Student: The target is a bacterial four helix bundle protein: MNVKTFKDLIVWQKAHKLTLEIYKATKIFPKEEKFGIVSQIRRSSSAIPTNIVEGFKRRTTRDYLHFINIADASLEETKYLLLLAHDLGYLKDKEYKELLCDYEEISRMIGVLEKSLKHRL
The starting antibody Fv is: VH: QVQLVQSGAEVKKPGASVKVSCKGSGYSLEDHAIHWVRQAPGQRLEWIGEILALFGLLYYNQKFKGRVTLTVDISASTAYMELSSLRSEDTAVYYCARAEFTDDDIVLIAVWGQGTLVTVSS VL: DVVMTQSPLSLPVTPGEPASISCRSSQSRNGRDANKKLNWYLQKPGQSPQLLIYGASKRASGVPDRFSGSGSGTDFTLKISRVEAEDVGVYYCMQTNEDTTTFGQGTKVEIK

The two are predicted to dock like this:
């Protein structure tokens, strides 16, 4: 595989797909949550692929690691907001478990990248 | 049970290119960095570069930058090193090796291929 | 560019005696925790390199306890408390920096 743009990154492809799933899942959340959990989880979920893109363009290992750390933090925020949405009854058990499982996969991938970049610092 | 199996010996003329393969078994290559190292006859080990395909992360020894291309075919679990514009001093055994992480964030390179002899002669 | 300098380059040893190999990095760039990035390899005649020590001092799986690593900053040492015939070969230190990975020249250990 020859990586030329961020779209060639498998981790980005998976994060982007999950962001789309968050937008779809939150369409049916209560209207009173429009500026609450809907806004929060859409922001945190989209920050993951956004920061992968930002890091991909950086020239230094330290700068790349900085953006990957932000993506990692946004992923943890997204996992919490998924839990909150589930506990409030906005996500069914199956939906919640599938989304969480998919985010855990991306969390593992980000962890590998973080370790590789840290080894260089 | 991780193993790296490299392609067979190559004989090339100056100016040609060579592509050495490194097939992994018992793991996915995409989330492990693959290093390439060479050793000319009677000489020391010389690092060529590293690829972590999942993230498009590439590092090259500046000596080889512009002549070397590292790639991974994820579906075939195979890493490749292509070296172009070959010269007689590129005659060497070429090794691939796989990096691993410890729980305390130390990277080690414990799994090595058997080596591939590339001979460049007129 | 980082240069890894080993000393000695040739080390004839009587079996049962200790051996000591030093490795010096030309510069401690801002590669954090230099110890985590320093490894030692043995290449026995006709074989691929094998990992002996990682993180400057940690023995790889299956490596006898007669091998030990130490050092910090720019200066690192590999010691063999009692050299055995199977220990002959070329020993390399290796260090990873931000954009490169570098081997030392190698130290050839032989039985005299």
């Amino acid at each position: 595989m020859n990586v030329k743009t961020f779209k060639d990154l498998i981790v980005w492809q998976k994060a982007h797909k999950l962001t789309l799933e968050i937008y779809k899942a939150t369409k049916i959340f209560p209207k009173e949550e429009k500026f609450g959990i809907v806004s929060q989880i859409r922001r945190s979920s989209s920050a993951i692929p956004t920061n992968i893109v930002e890091g991909f363009k950086r020239r230094t290992t330290r700068d790349y690691l900085h953006f990957i750390n932000i993506a990692d933090a946004s992923l943890e925020e997204t996992k919490y907001l998924l839990l909150l949405a589930h506990d409030l009854g906005y996500l069914k058990d199956k939906e919640y478990k599938e989304l969480l499982c998919d985010y855990e996969e991306i969390s593992r991938m980000i962890g590998v990248l973080e370790k590789s970049l840290k080894h260089r610092l | 049970q991780v193993q790296l199996v490299q392609s067979g010996a190559e004989v090339k003329k100056p100016g040609a290119s060579v592509k050495v393969s490194c097939k992994g078994s018992g793991y996915s290559l995409e989330d492990h960095a693959i290093h390439w190292v060479r050793q000319a006859p009677g000489q020391r080990l010389e690092w060529i570069g590293e690829i972590l395909a999942l993230f498009g992360l590439l590092y090259y020894n500046q000596k080889f930058k512009g002549r070397v291309t590292l790639t991974v075919d994820i579906s075939a679990s195979t890493a490749y090193m292509e070296l172009s514009s070959l010269r007689s001093e590129d005659t060497a055994v070429y090794y691939c090796a796989r990096a691993e992480f410890t729980d305390d964030d130390i990277v080690l390179i414990a799994v090595w291929g058997q080596g591939t002899l590339v001979t460049v002669s007129s | 560019d980082v240069v890894m300098t080993q000393s000695p380059l040739s080390l004839p040893v009587t079996p049962g005696e200790p051996a000591s190999i030093s490795c010096r990095s030309s510069q401690s760039r801002n590669g954090r925790d230099a110890n985590k990035k320093l490894n030692w390899y043995l290449q026995k005649p006709g074989q691929s390199p094998q990992l002996l020590i990682y993180g400057a001092s940690k023995r790889a799986s299956g490596v006898p306890d007669r091998f030990s690593g130490s050092g910090s900053g720019t200066d690192f040492t590999l010691k063999i408390s009692r050299v055995e015939a199977e220990d002959v070969g070329v020993y390399y230190c290796m260090q990873t920096n931000e954009d490169t990975t570098t081997f030392g020249q190698g130290t050839k250990v032989e039985i005299k």

Tutor: All structures and binding effects here are predicted, not measured.

Student: Numbering each chain sequentially, what do heavy-chain Leu54 to Ala, Gly56 to Asp and Leu57 to Asn do?

Tutor: The predicted effect is positive, making this variant the running best. In CDR-H2, Ala54 gives up leucine's contact with target Ile10 but keeps target Met109 and forms a backbone hydrogen bond with target Val11. Asn57 trades the target's Tyr64 and Leu117 for Leu113, while position 56 stays peripheral. A smaller residue at 54 may let the backbones approach, though no swap is tested alone.

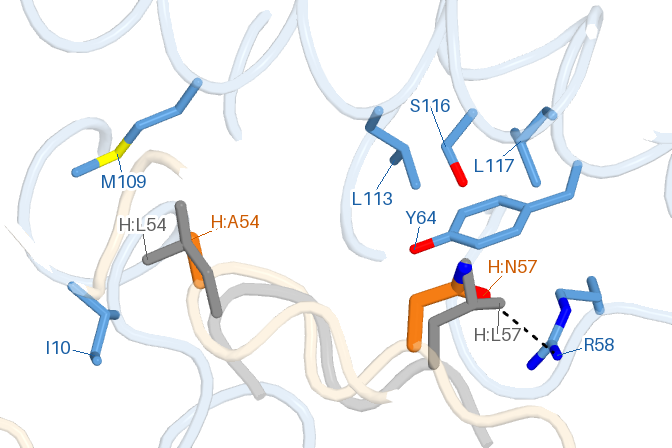
Heavy-chain Leu54 to Ala and Leu57 to Asn, old side chains gray and new orange, with target residues including Ile10, Met109 and Leu113 in blue. In every panel, a dashed line is a polar contact in that particular model; the text follows the consensus of the predictions, so the two can differ.

Student: What about heavy-chain Ala54 to Val with light-chain Asn97 to Leu and Asp99 to Ala?

Tutor: Strongly negative in the prediction. Val54 adds contact with target Ile10, but in CDR-L3, light-chain positions 97, 100 and 101 lose hydrogen bonds to target Arg120, although light-chain Glu98 gains one. Disturbing that network may outweigh the extra packing.

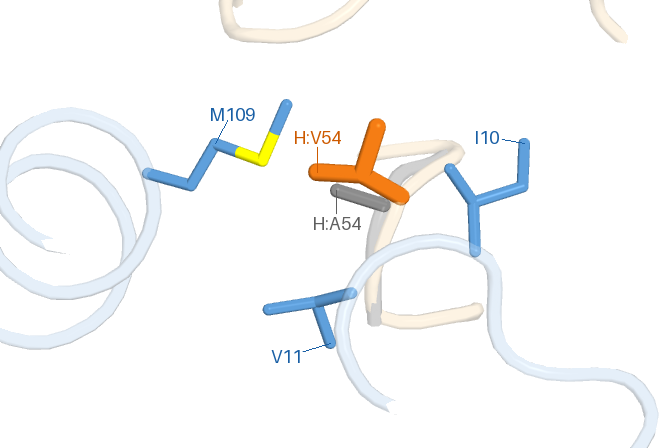
Heavy-chain Ala54 to Val beside target Ile10, Val11 and Met109.

Student: And light-chain Asn97 to His alone?

Tutor: The predicted effect is neutral, so the running best stands. Histidine keeps asparagine's hydrogen bond to target Arg120. It is a backbone bond, which may explain why another side chain can serve.

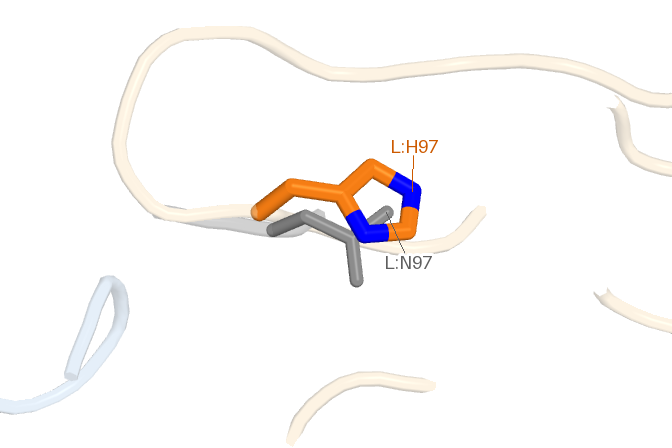
Light-chain Asn97 to His, with no target residue near enough to draw.

Student: What happens with heavy-chain Asp105 to Ala?

Tutor: This swap has a positive predicted effect and is carried forward. The CDR-H3 aspartate rests against target Lys115. Alanine also reaches the target's Lys118 and His119, with a backbone hydrogen bond to the latter, and heavy-chain Asp103 gains a salt bridge to target Lys115. A small, uncharged residue probably lets the loop settle against the helix.

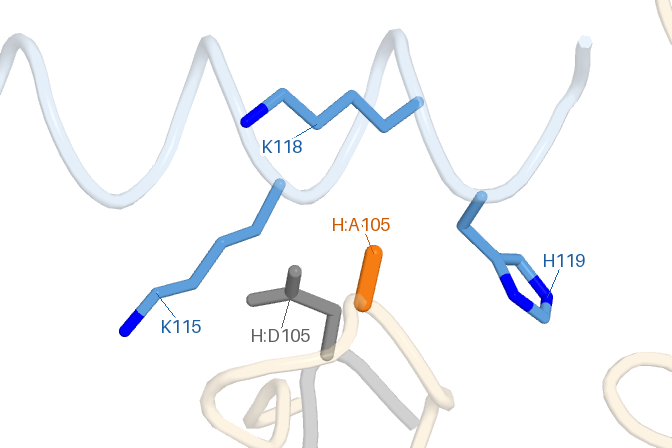
Heavy-chain Asp105 to Ala with target Lys115, Lys118 and His119.

Student: How does heavy-chain Ile106 to Asn fare?

Tutor: Its predicted effect is negative, so isoleucine stays. Either residue only grazes target His119, but neighboring heavy-chain Ala105 loses contact with target Lys115. Isoleucine may help by supporting the loop's shape.

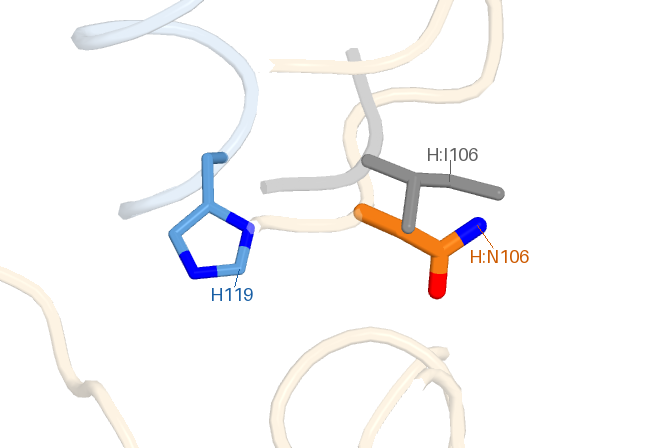
Heavy-chain Ile106 to Asn near target His119.

Student: What of heavy-chain Phe55 to Trp with light-chain Lys37 to Leu and Asn97 to Glu?

Tutor: Together they have a large negative predicted effect. Trp55 keeps phenylalanine's hydrophobic contacts and adds target Ile52. However, Leu37 lacks the amino group that lysine offers to the backbone of target His119 and Leu121, and Glu97 loses the bond to target Arg120. These light-chain losses are a plausible cause, though tryptophan's bulk could also contribute.

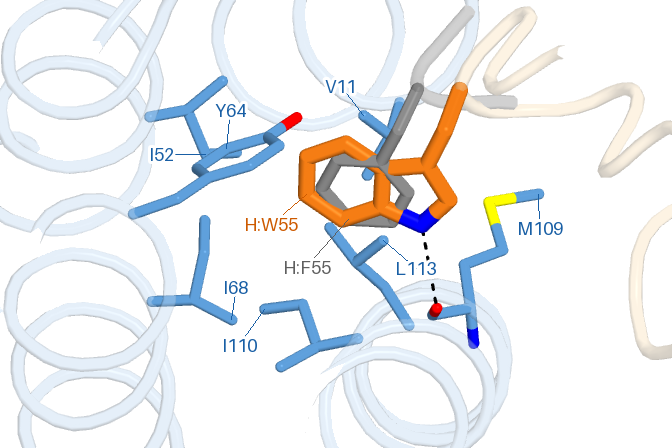
Heavy-chain Phe55 to Trp among target residues including Val11, Ile52, Met109 and Leu113.

Student: And heavy-chain Leu52 to Phe, Phe55 to Gly and Thr102 to Gln?

Tutor: The predicted effect is strongly negative, and the variant cannot be placed reliably on the target, so its contacts are unknown. In the running best, Leu52 touches the target's Val112 and Leu113, while Phe55 nestles among the target's Val11, Ile68, Met109, Ile110 and Leu113. Glycine would leave that hydrophobic patch unfilled, a likely cost that cannot be separated from the other swaps.

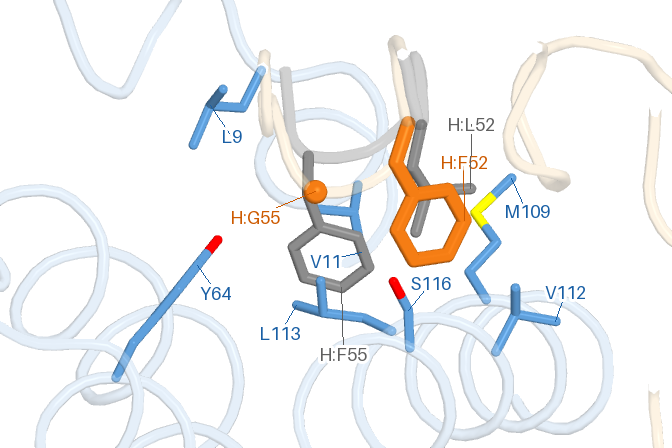
Heavy-chain Phe55 to Gly and Leu52 to Phe, laid onto the earlier design's pose near target Val11, Met109, Val112 and Leu113.

Student: What does heavy-chain Thr102 to Asp do?

Tutor: It comes out negative in the prediction. Both residues merely brush target Lys115, and aspartate forms no salt bridge. Heavy-chain Asp31 loses contact with target Met109, and heavy-chain Ala105 loses packing against target His119, so the cost may be indirect.

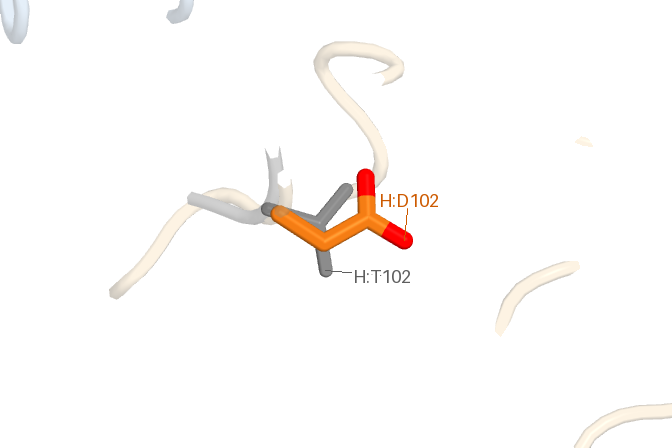
Heavy-chain Thr102 to Asp, with no target residue within drawing range.

Student: How about heavy-chain Ala33 to Glu with light-chain Asn30 to Pro and Asn97 to Phe?

Tutor: The predicted effect is positive, and all three join the running best. In CDR-H1, Ala33 has no steady contact, whereas the longer glutamate hydrogen-bonds to target Ser116. Light-chain position 30 remains off the target, and Phe97 keeps the backbone bond to target Arg120. The new serine bond is an appealing explanation, but the credit belongs to the group.

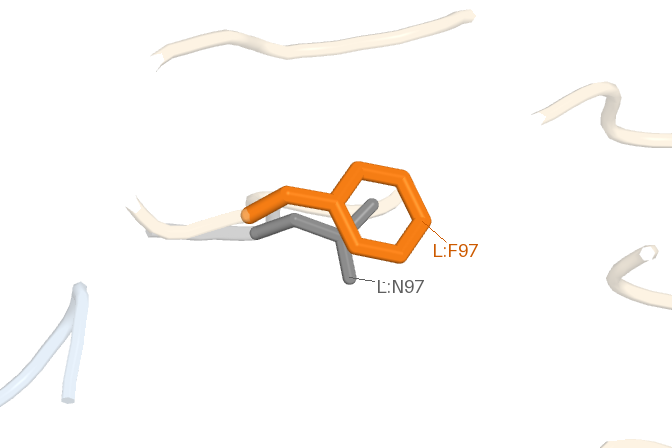
Light-chain Asn97 to Phe, with no target residue close enough to show.

Student: What comes of heavy-chain Asp31 to Thr and Thr102 to Ile with light-chain Thr96 to Ser?

Tutor: A strongly negative predicted effect. Thr31 cannot make aspartate's salt bridge to target Arg108. Ser96 keeps its hydrogen bond to target His119 but, lacking threonine's methyl group, loses packing there and against target Arg120. Ile102 has no steady contact, and adjacent heavy-chain Phe101 loses the target's Ser116 and His119. Any of these losses could matter.

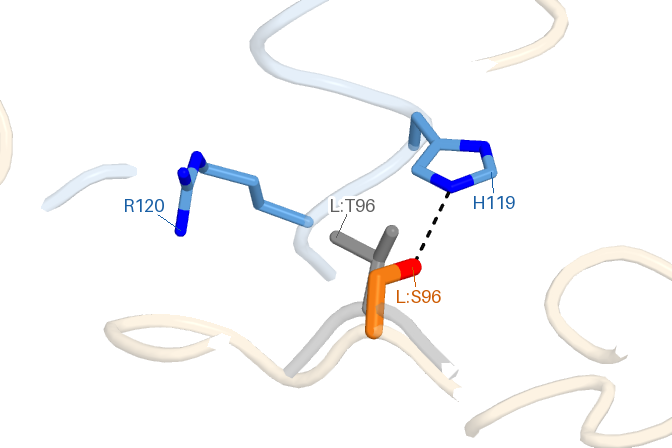
Light-chain Thr96 to Ser beside target His119 and Arg120.

Student: And heavy-chain Glu30 to Leu?

Tutor: Positive, by the prediction, and it enters the running best. The glutamate sits near target Glu105, a like charge. Leucine removes that pairing, keeps contact with target Met109 and adds target Ile10. Less repulsion and more hydrophobic packing probably both help.

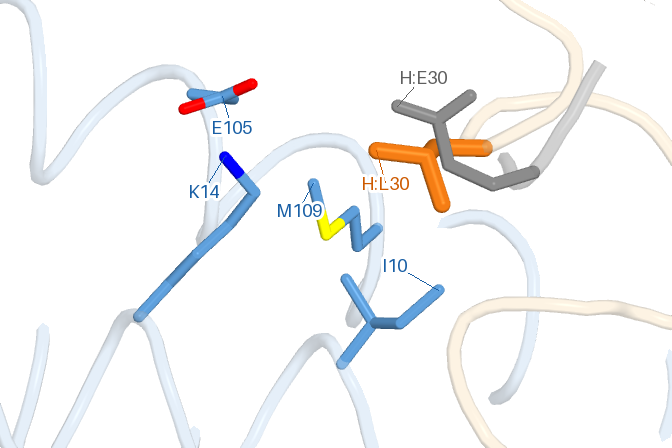
Heavy-chain Glu30 to Leu with target Ile10, Lys14, Glu105 and Met109.

Student: What about heavy-chain Leu30 to Thr, Leu52 to His and Phe55 to Leu?

Tutor: Here the predicted effect is negative by a wide margin. Thr30 loses target Ile10, and Leu55 loses the target's Met109 and Ile110. His52 gains a hydrogen bond to target Ser116 but leaves target Leu113. The polar gain apparently cannot repay the lost hydrophobic contact.

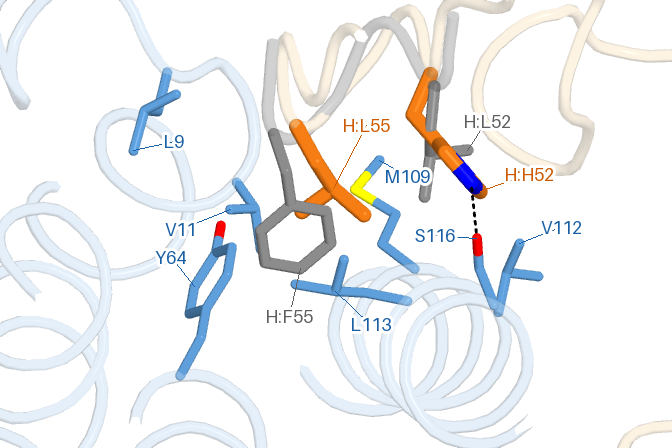
Heavy-chain Phe55 to Leu and Leu52 to His near target Val11, Met109, Leu113 and Ser116.

Student: How do heavy-chain Thr102 to Asp and Val107 to Leu fare with light-chain Asp33 to Asn?

Tutor: Their predicted effect is neutral, and none is kept. Leu107 lies against target His119 as valine does, Asp102 still only skims target Lys115, and light-chain position 33 has no steady contact either way. Since Asp102 alone is unfavorable, the other swaps may compensate, or the changed running best may tolerate it. The contacts do not settle this.

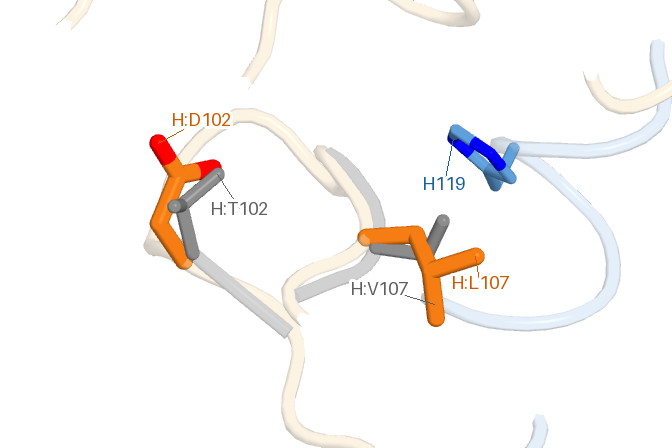
Heavy-chain Val107 to Leu and Thr102 to Asp, with target His119.

Student: What does heavy-chain Tyr59 to Asp do?

Tutor: The predicted effect is negative, so tyrosine stays. Aspartate replaces the ring's packing against target Arg120 with a salt bridge. Meanwhile, light-chain Thr96 and Phe97 lose contacts with that arginine. It already pairs with heavy-chain Glu50, so another acid may offer less than an aromatic surface does.

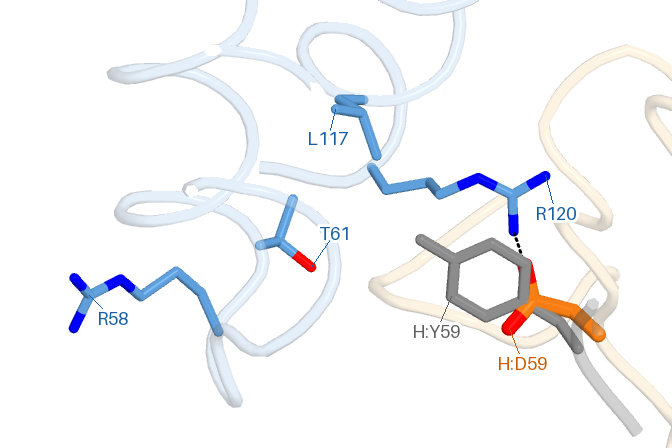
Heavy-chain Tyr59 to Asp among target Arg58, Thr61, Leu117 and Arg120.

Student: Which design is best overall?

Tutor: The one carrying heavy-chain Glu30 to Leu, Ala33 to Glu, Leu54 to Ala, Gly56 to Asp, Leu57 to Asn and Asp105 to Ala, plus light-chain Asn30 to Pro and Asn97 to Phe. Against the start, the predicted effect is strongly positive, and the interface is modelled with confidence. Its sequence is: VH: QVQLVQSGAEVKKPGASVKVSCKGSGYSLLDHEIHWVRQAPGQRLEWIGEILAAFDNLYYNQKFKGRVTLTVDISASTAYMELSSLRSEDTAVYYCARAEFTDDAIVLIAVWGQGTLVTVSS VL: DVVMTQSPLSLPVTPGEPASISCRSSQSRPGRDANKKLNWYLQKPGQSPQLLIYGASKRASGVPDRFSGSGSGTDFTLKISRVEAEDVGVYYCMQTFEDTTTFGQGTKVEIK

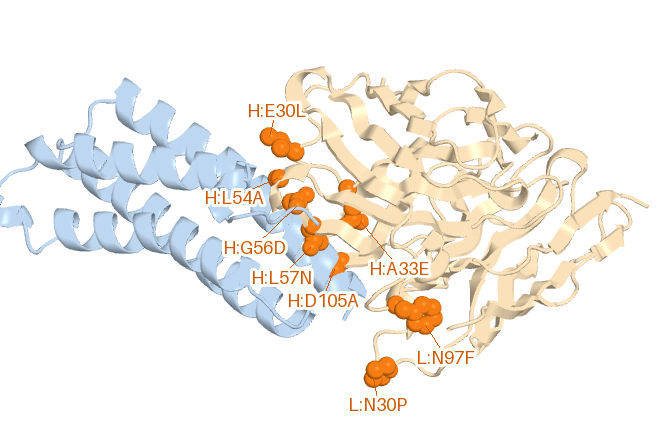
The whole final complex, with the target pale blue, the binder pale orange and side chains that differ from the start as orange spheres.

Student: What does this target want from a binder?

Tutor: The predictions favor hydrophobic cover for the target's Ile10, Val11, Met109, Ile110, Val112 and Leu113. The heavy chain supplies it with leucines at 30 and 52, phenylalanine at 55, and a small alanine at 54 whose backbone pairs with the target's.

Along the target's last helix, they favor heavy-chain acids with definite partners: Asp31 for target Arg108, Asp103 for target Lys115, Glu33 for target Ser116 and Glu50 for target Arg120. Around the target's His119 and Arg120, they favor packing from aromatic heavy-chain Tyr59 and Phe101, small heavy-chain Ala105 and light-chain Thr96, plus hydrogen bonds from light-chain Lys37 and CDR-L3.

Single swaps argue against glutamate at heavy-chain 30, aspartate at 59, 105 and possibly 102, and asparagine at 106. Combined swaps suggest, less certainly, that a design should avoid shrinking heavy-chain Phe55 or sacrificing the light chain's hydrogen bonds to the end of the target.